# Substitutions in a minibinder against a barstar domain protein

The target is a barstar (barnase inhibitor) domain-containing protein from Carnobacteriaceae.

Target sequence: MKNKIYYVTSKQWEFVYNNMNKDNLMYFEIDGKEIQTVHAFIDAMIETFRLPDEHRYRFTEPERINGTNWPAFRDRMTDLLWFDDWTAPICFVIKNFSQFIVETKSDREHANDSEYIRDKEYIMWNFEEVILPFWEEEIEQIVVGGEKRVFNVYCVD

Starting binder: MKEPSPREIFEILYQIQSHGMKSLDEKSNLYYRIAQALKNDGASDDELDEVFDFFLQIIAEAQ

This is the structural model for those sequences.
Amino acid sequence: MKNKIYYVTSKQWEFVYNNMNKDNLMYFEIDGKEIQTVHAFIDAMIETFRLPDEHRYRFTEPERINGTNWPAFRDRMTDLLWFDDWTAPICFVIKNFSQFIVETKSDREHANDSEYIRDKEYIMWNFEEVILPFWEEEIEQIVVGGEKRVFNVYCVD
Amino acid sequence: MKEPSPREIFEILYQIQSHGMKSLDEKSNLYYRIAQALKNDGASDDELDEVFDFFLQIIAEAQ
Repeated sequence: MKNKIYYVTSKQWEFVYNNMNKDNLMYFEIDGKEIQTVHAFIDAMIETFRLPDEHRYRFTEPERINGTNWPAFRDRMTDLLWFDDWTAPICFVIKNFSQFIVETKSDREHANDSEYIRDKEYIMWNFEEVILPFWEEEIEQIVVGGEKRVFNVYCVD
Repeated sequence: MKEPSPREIFEILYQIQSHGMKSLDEKSNLYYRIAQALKNDGASDDELDEVFDFFLQIIAEAQ
């Protein structure tokens, strides 16, 4: 089975949560209602996942529109060695997903750019195309002694 | 809003909880526990048949 982003209702997530064995999983949650910018997302991730060296996630130079160091973020999300448990399934929940980063200033400024990726979609792209596949397959090929890990994202409304 | 089917809910619960399971007995017991929870939550016989078929597909693909 593959690492995936799941889209579920709040009622269905309540059912899942009440029927899962919480003893052998790592649970992480952010509230989409409280997160309206990329920087707010990064700050929430730093707090929730206890990402080390928080100053590394922002550029000090204006090389990117929103100033986010995505390579550094992805590097930390494919590491996670600062946790004691390296094998437990990871359950990452985004509550109130429809209210999560609805429209940023960057989204408005690039509304007519067909190659622009909206900030919300770019966040989800990082999980779908980099973070989740790393834990599913690439870790065994790239990291000496690396073992596959379940890492799912649950977008809840 | 799109609502996932009982089969998709089974997938979520099974994937999380089957981690590290090696024996068919353990996997089958997990299947029965989740299927019973879905039944108690109101899943129809047809929906539970879809869950069972999906479980068989998972087991077949693991071999």

All structures and effects on binding described here are computational predictions, and none has been measured.

## 1. Y14F

Y14F, in the binder's first helix, is predicted to be neutral. Both rings rest against target Met1, which suggests that the tyrosine hydroxyl adds little. The starting design remains the parent, the sequence on which substitutions are made.

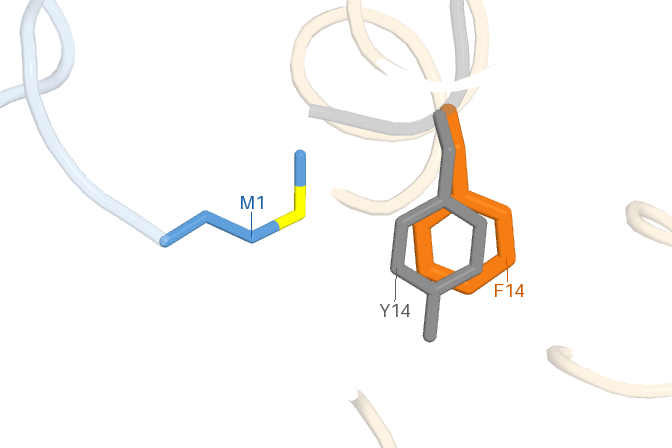
Y14F beside target Met1, with the old side chain in gray, the new one in orange and the target in blue. Throughout, dashed lines are the polar contacts of just the one model drawn; the text counts only contacts that most of the models share.

## 2. M1P

M1P gives a better predicted binder and becomes the parent. Neither methionine nor proline holds a steady contact with the target from the binder's N-terminal loop, so the contacts do not explain the gain.

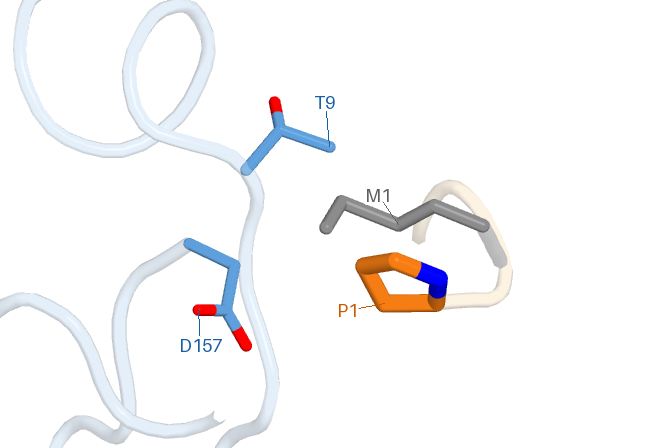
M1P with target Thr9 and Asp157.

## 3. I16F

I16F is expected to reduce affinity sharply and is discarded. Binder Ile16, in the first helix, only grazes target Met20, Leu25, Pro89 and Tyr154. With phenylalanine there, the binder cannot be placed reliably. Light contact need not mean spare room, and the rigid ring may be too large.

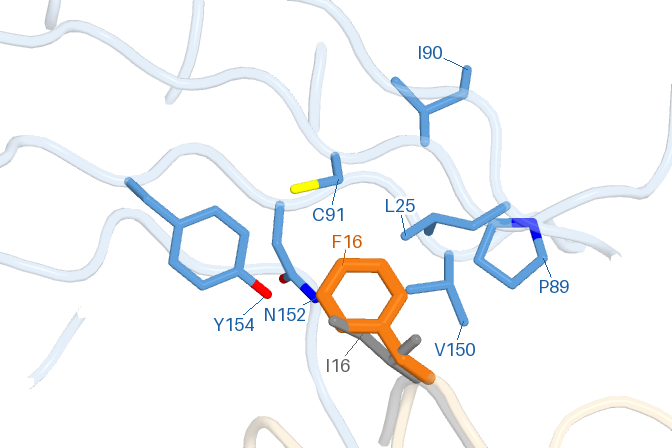
I16F among target Leu25, Pro89, Val150 and Tyr154.

## 4. I9F

The I9F design is predicted to bind far worse, so the parent stands. Binder Ile9 lies against target Phe15 from the first helix, whereas the variant has no dependable binding position. Aromatic rings can pair well, but this spot probably suits a smaller, aliphatic side chain.

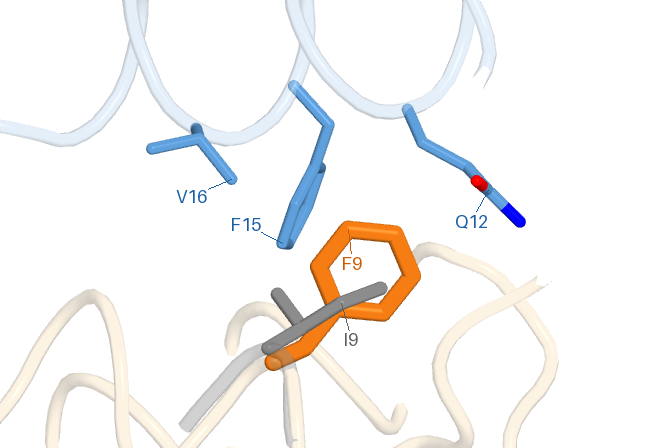
I9F near target Gln12, Phe15 and Val16.

## 5. Q17N

Q17N is expected to enhance affinity greatly and is carried forward. Binder Gln17, in the first helix, hydrogen-bonds to the backbone of target Asn19 and touches Met20 and Asn21. Asn17, one methylene shorter, bonds to the backbones of both Asn19 and Asn21 while staying against Met20.

Contacts also appear from binder Leu13, Ile16 and His19 to target Phe15, Met20 and Ala88, respectively. A plausible reading is that the shorter amide lets the surrounding helix settle more snugly.

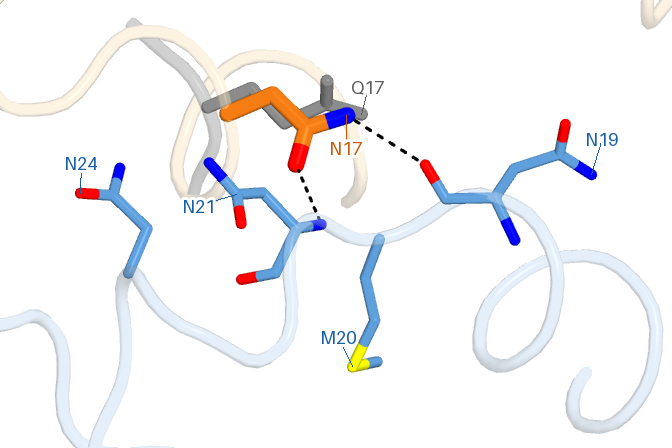
Q17N with target Asn19, Met20, Asn21 and Asn24.

## 6. P1W

For P1W the predicted effect is strongly negative, and proline stays. In this parent, binder Pro1 touches target Tyr7, and tryptophan extends that contact to Val8 and Thr9. However, binder Ile16 loses target Leu25, and binder His19 loses its packing against target Thr87 and Ala88. Accommodating the large indole at one end of the interface may pry open the other.

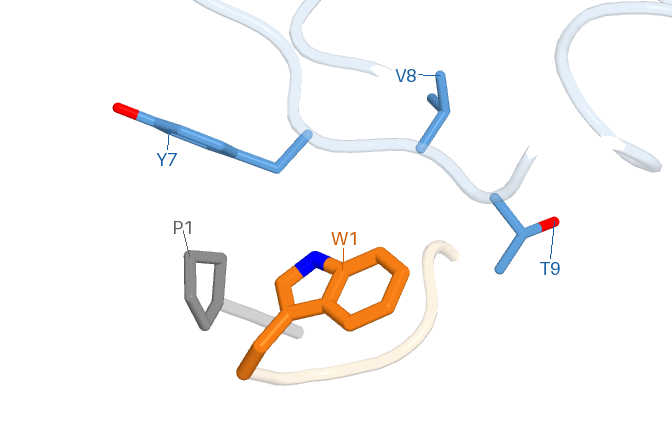
P1W alongside target Tyr7, Val8 and Thr9.

## 7. N17F

N17F yields a much poorer predicted binder and is dropped. The amide of binder Asn17 bonds to the target backbone at Asn19 and Asn21, which a phenyl ring cannot do. The variant's placement is uncertain, so lost hydrogen bonding and added bulk are only likely causes.

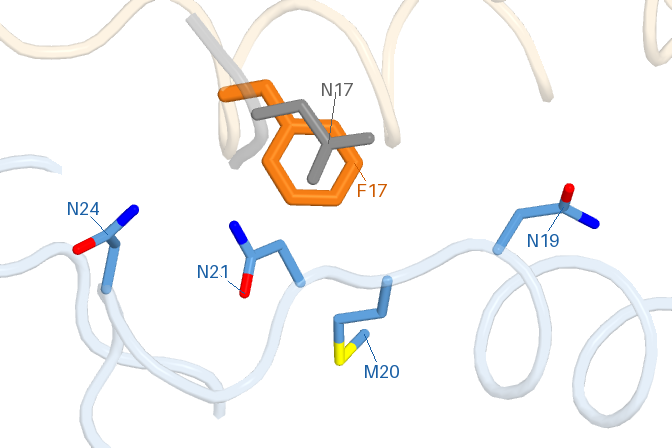
N17F near target Asn19, Met20 and Asn21.

## 8. E8V

E8V is predicted to be highly deleterious and is not kept. Binder Glu8 merely brushes target Tyr6, yet no trustworthy complex emerges with valine. That faint contact does not explain the loss, though valine's weak preference for helices could unsettle the first helix.

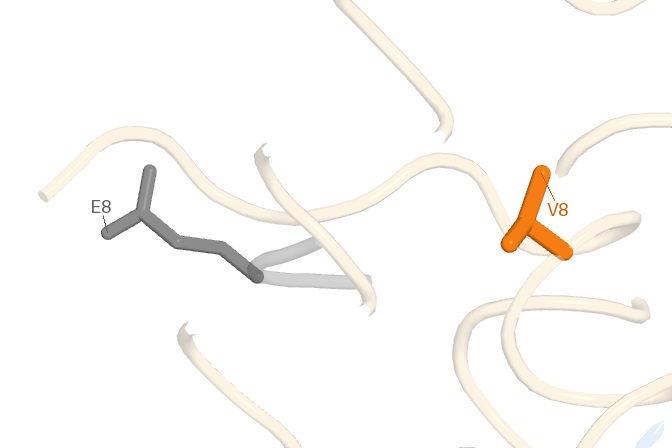
E8V laid onto the parent's pose, with no target residue close enough to draw.

## 9. Y14K

With Y14K the design is predicted to bind far worse, and tyrosine is retained. Binder Tyr14 leans on target Met1, while the lysine variant cannot be positioned with confidence. Since phenylalanine is tolerated, the methionine seems to favor a broad nonpolar face over a flexible, charged chain.

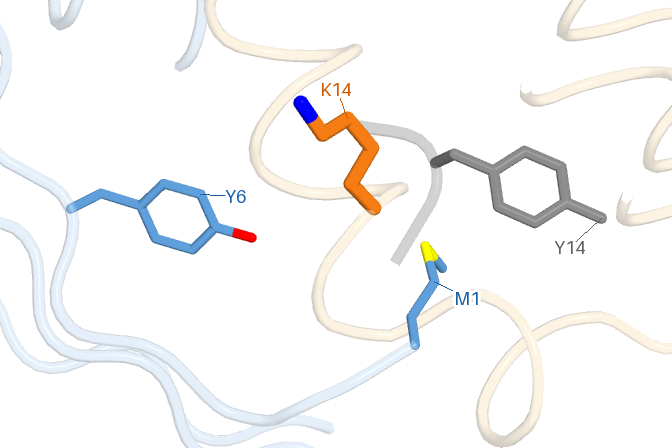
Y14K laid onto the parent's pose, with target Met1 and Tyr6.

## 10. H19Q

H19Q is expected to reduce affinity, leaving the parent unchanged. From the loop after the first helix, binder His19 contacts target Asn24, Thr87, Ala88 and Pro89. It also hydrogen-bonds to the Thr87 backbone and, through its own backbone, to Asn24. Glutamine keeps only the Pro89 contact, and binder Ile16 loses target Leu25. The flat imidazole apparently offers a fit that a flexible amide cannot reproduce.

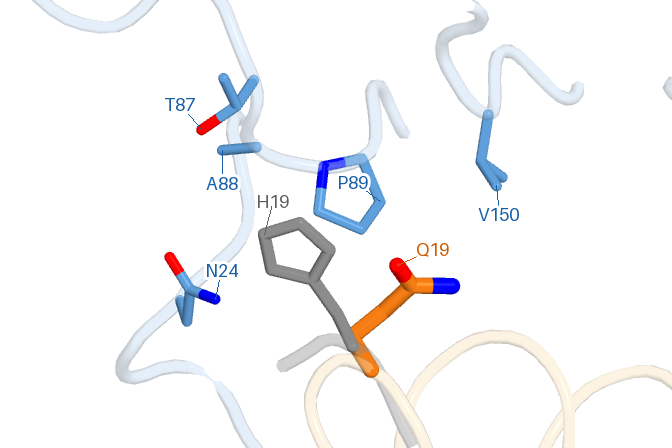
H19Q with target Asn24, Thr87, Ala88 and Pro89.

## 11. I9L

I9L leaves predicted binding about the same and is not adopted. In this parent, binder Ile9 touches target Gln12, Phe15 and Val16, and leucine keeps all but Val16. Set beside I9F, this suggests that an aliphatic side chain of this size matters more than its exact branching.

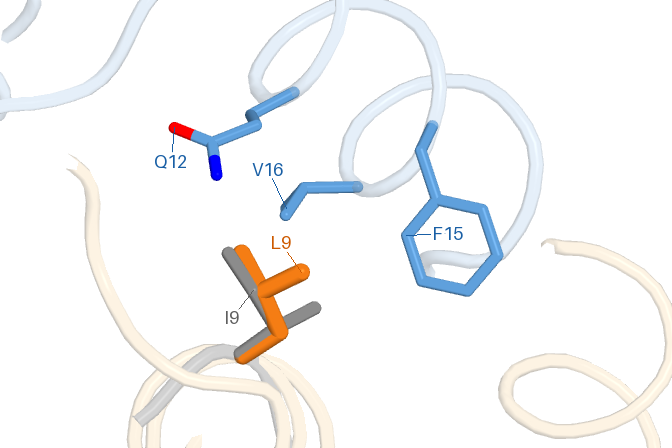
I9L beside target Gln12, Phe15 and Val16.

## 12. P4L

The predicted effect of P4L is positive, and this design becomes the parent. In the N-terminal loop, binder Pro4 touches target Val8 and Gln12. Leucine instead lies against Tyr6 and Val8, while the hydrogen bond from the binder backbone to Gln12 persists.

Elsewhere, binder Gln15 gains target Val150, binder Ile9 loses target Val16, and binder Glu11 gives up its hydrogen bond and packing with target Tyr6. Leucine's longer nonpolar reach across the target strand may outweigh those losses.

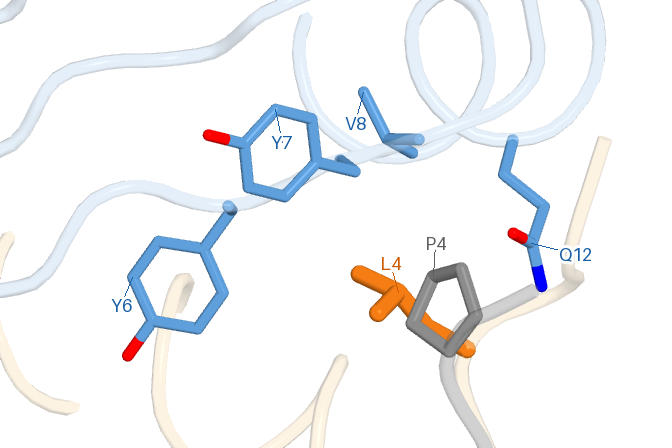
P4L with target Tyr6, Tyr7, Val8 and Gln12.

## 13. E11P

E11P makes a poorer predicted binder and is set aside. Binder Glu11 touches target Met1 and forms a salt bridge with target Lys4; proline keeps only the Met1 contact. The lost charge pair is a likely cost, but proline also lacks the backbone NH used in helical hydrogen bonding, and this design cannot separate the two effects.

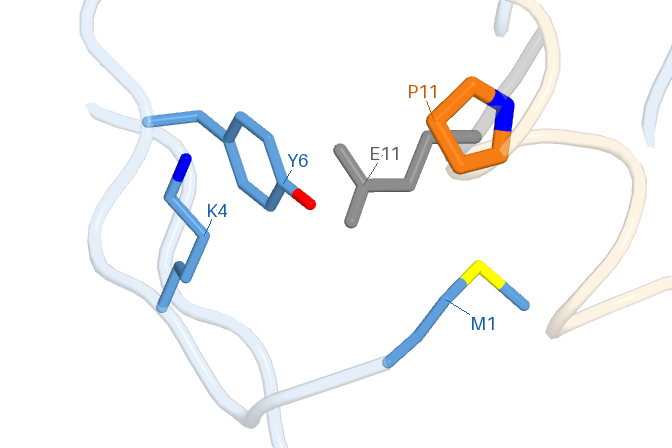
E11P near target Met1, Lys4 and Tyr6.

## 14. I16R

I16R is predicted to be strongly deleterious, so isoleucine stays. Arginine preserves the contacts of binder Ile16 with target Met20 and Leu25 and adds hydrogen bonds to the target backbone at Asn21 and Asp23. Meanwhile, binder Tyr14 loses target Met1, and binder His19 loses target Thr87 and Ala88. The new bonds probably cannot repay the cost of fitting a long, charged group into a largely nonpolar site.

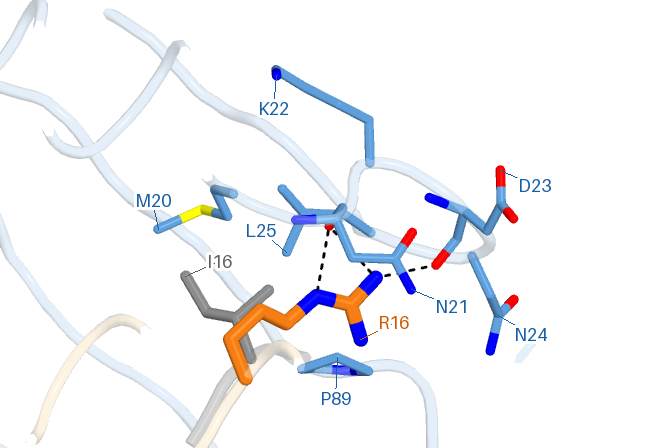
I16R with target Met20, Asn21, Asp23 and Leu25.

## 15. N17Q

N17Q restores the starting residue and is predicted to bind worse, so asparagine remains. Here binder Gln17 matches Asn17 in bonding to the backbones of target Asn19 and Asn21, so those bonds alone cannot explain the preference. Binder Ile9 and Ile12 gain target Val16, but binder Ile16 loses target Met20. That contact arrives with Q17N and leaves with its reversal, supporting the idea that the shorter amide seats its neighbors better.

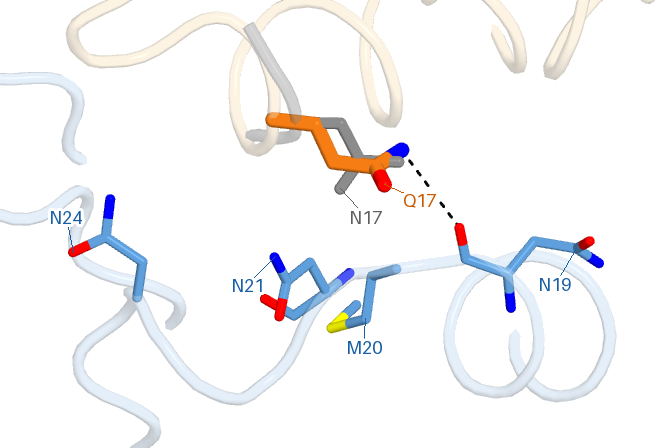
N17Q beside target Asn19, Met20 and Asn21.

## 16. I58L

I58L, in the binder's third helix, is predicted to be neutral, and the parent is kept. Both isomers touch target Met1, which appears indifferent to their branching.

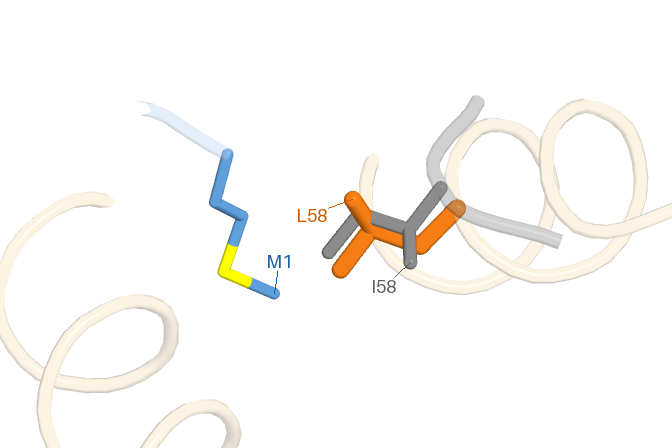
I58L next to target Met1.

## 17. I16K

I16K is expected to reduce affinity severely and is rejected. Compared with binder Ile16, lysine keeps target Met20, exchanges Leu25 for Val150 and Tyr154, and bonds to the backbone of Ile90. Binder Leu4 gains target Gln12, while binder His19 loses target Ala88. As with arginine, placing a charge among nonpolar residues likely costs more than hydrogen bonding returns.

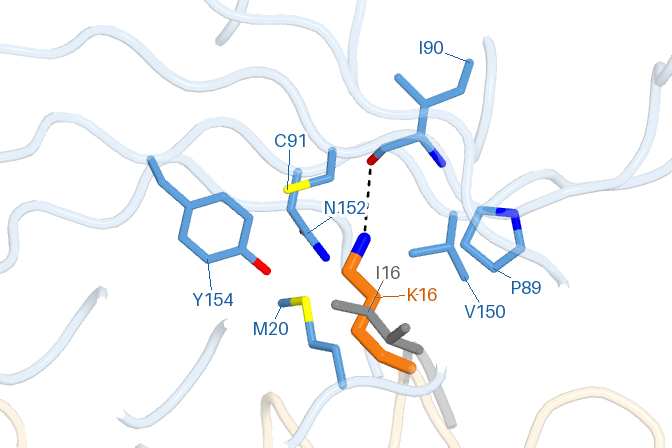
I16K among target Met20, Ile90, Val150 and Tyr154.

## 18. I16V

I16V has little predicted effect and does not replace the parent. Like binder Ile16, valine touches target Met20 and Leu25, and the binder backbone at positions 16 and 17 now bonds to target Asn24. Binder Leu4 and Ile9 gain target Gln12 and Val16, respectively, while binder Ala37 loses target Phe15. Taken with phenylalanine, arginine and lysine, this points to a site for compact, nonpolar side chains.

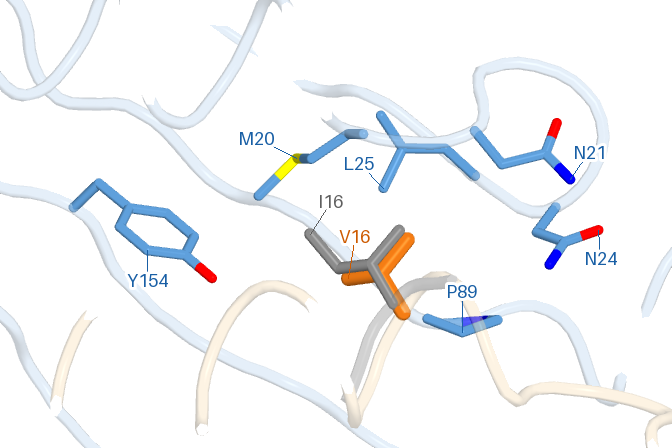
I16V with target Met20, Asn24 and Leu25.

## 19. L38N

L38N, in the binder's second helix, is predicted to bind about as well as the parent and is not carried forward. Binder Leu38 rests on target Phe15, whereas asparagine makes no lasting contact, and binder Ala37 also leaves that ring. At the N-terminus, binder Pro1 gains target Val8 and Thr9, and the backbones of binder Lys2 and target Tyr7 form a hydrogen bond. Either the lost packing matters little or these gains offset it.

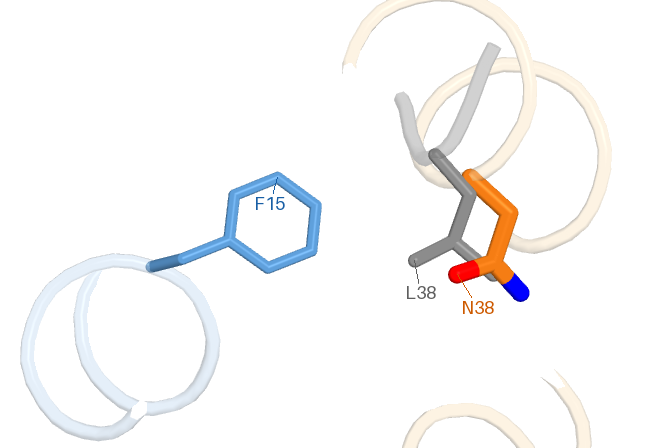
L38N beside target Phe15.

## The resulting binder

The best design overall is design 12, M1P/P4L/Q17N. It is a far better predicted binder than the starting sequence, and its interface is modelled with confidence.

Final binder: PKELSPREIFEILYQINSHGMKSLDEKSNLYYRIAQALKNDGASDDELDEVFDFFLQIIAEAQ

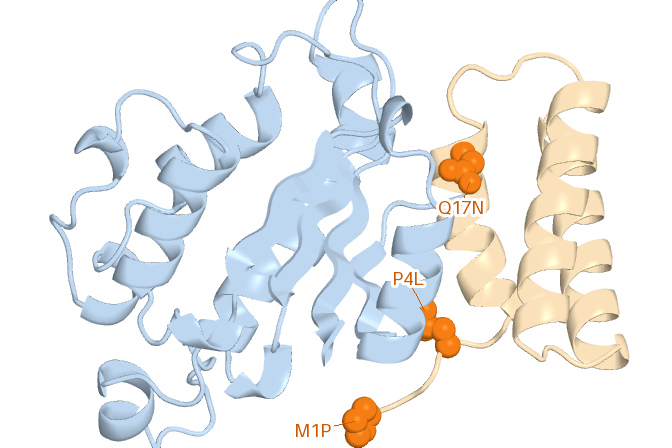
The final complex, with the target in pale blue, the binder in pale orange and the M1P/P4L/Q17N side chains as orange spheres.

## What this target wants from a binder

The predictions favor an interface carried by the binder's first helix and its flanking loops. The largest gain comes from asparagine at binder position 17, a short amide that bonds to the target backbone at Asn19 and Asn21. Next to it, position 16 does best with isoleucine or valine against target Met20 and Leu25, and position 19 prefers histidine to glutamine against the target loop from Thr87 to Pro89.

Toward the binder's N-terminus, the predictions favor an aromatic ring at 14 against target Met1, glutamate at 11 opposite target Lys4, isoleucine or leucine at 9 against target Phe15, and leucine at 4 over target Tyr6 and Val8. Binder Pro1 and Glu8 are also preferred, for reasons their contacts leave unclear. Binder Ile12, Leu13 and Gln15 line the interface but are untested, while positions 38 and 58 tolerate the substitutions tried.

The changes to avoid, according to the predictions, are bulky aromatics at binder positions 1, 9, 16 and 17, positive charge at 14 or 16, valine at 8 and proline at 11. Extra local contacts are no assurance of better predicted binding, especially when they come at the expense of packing around binder Ile16 and His19.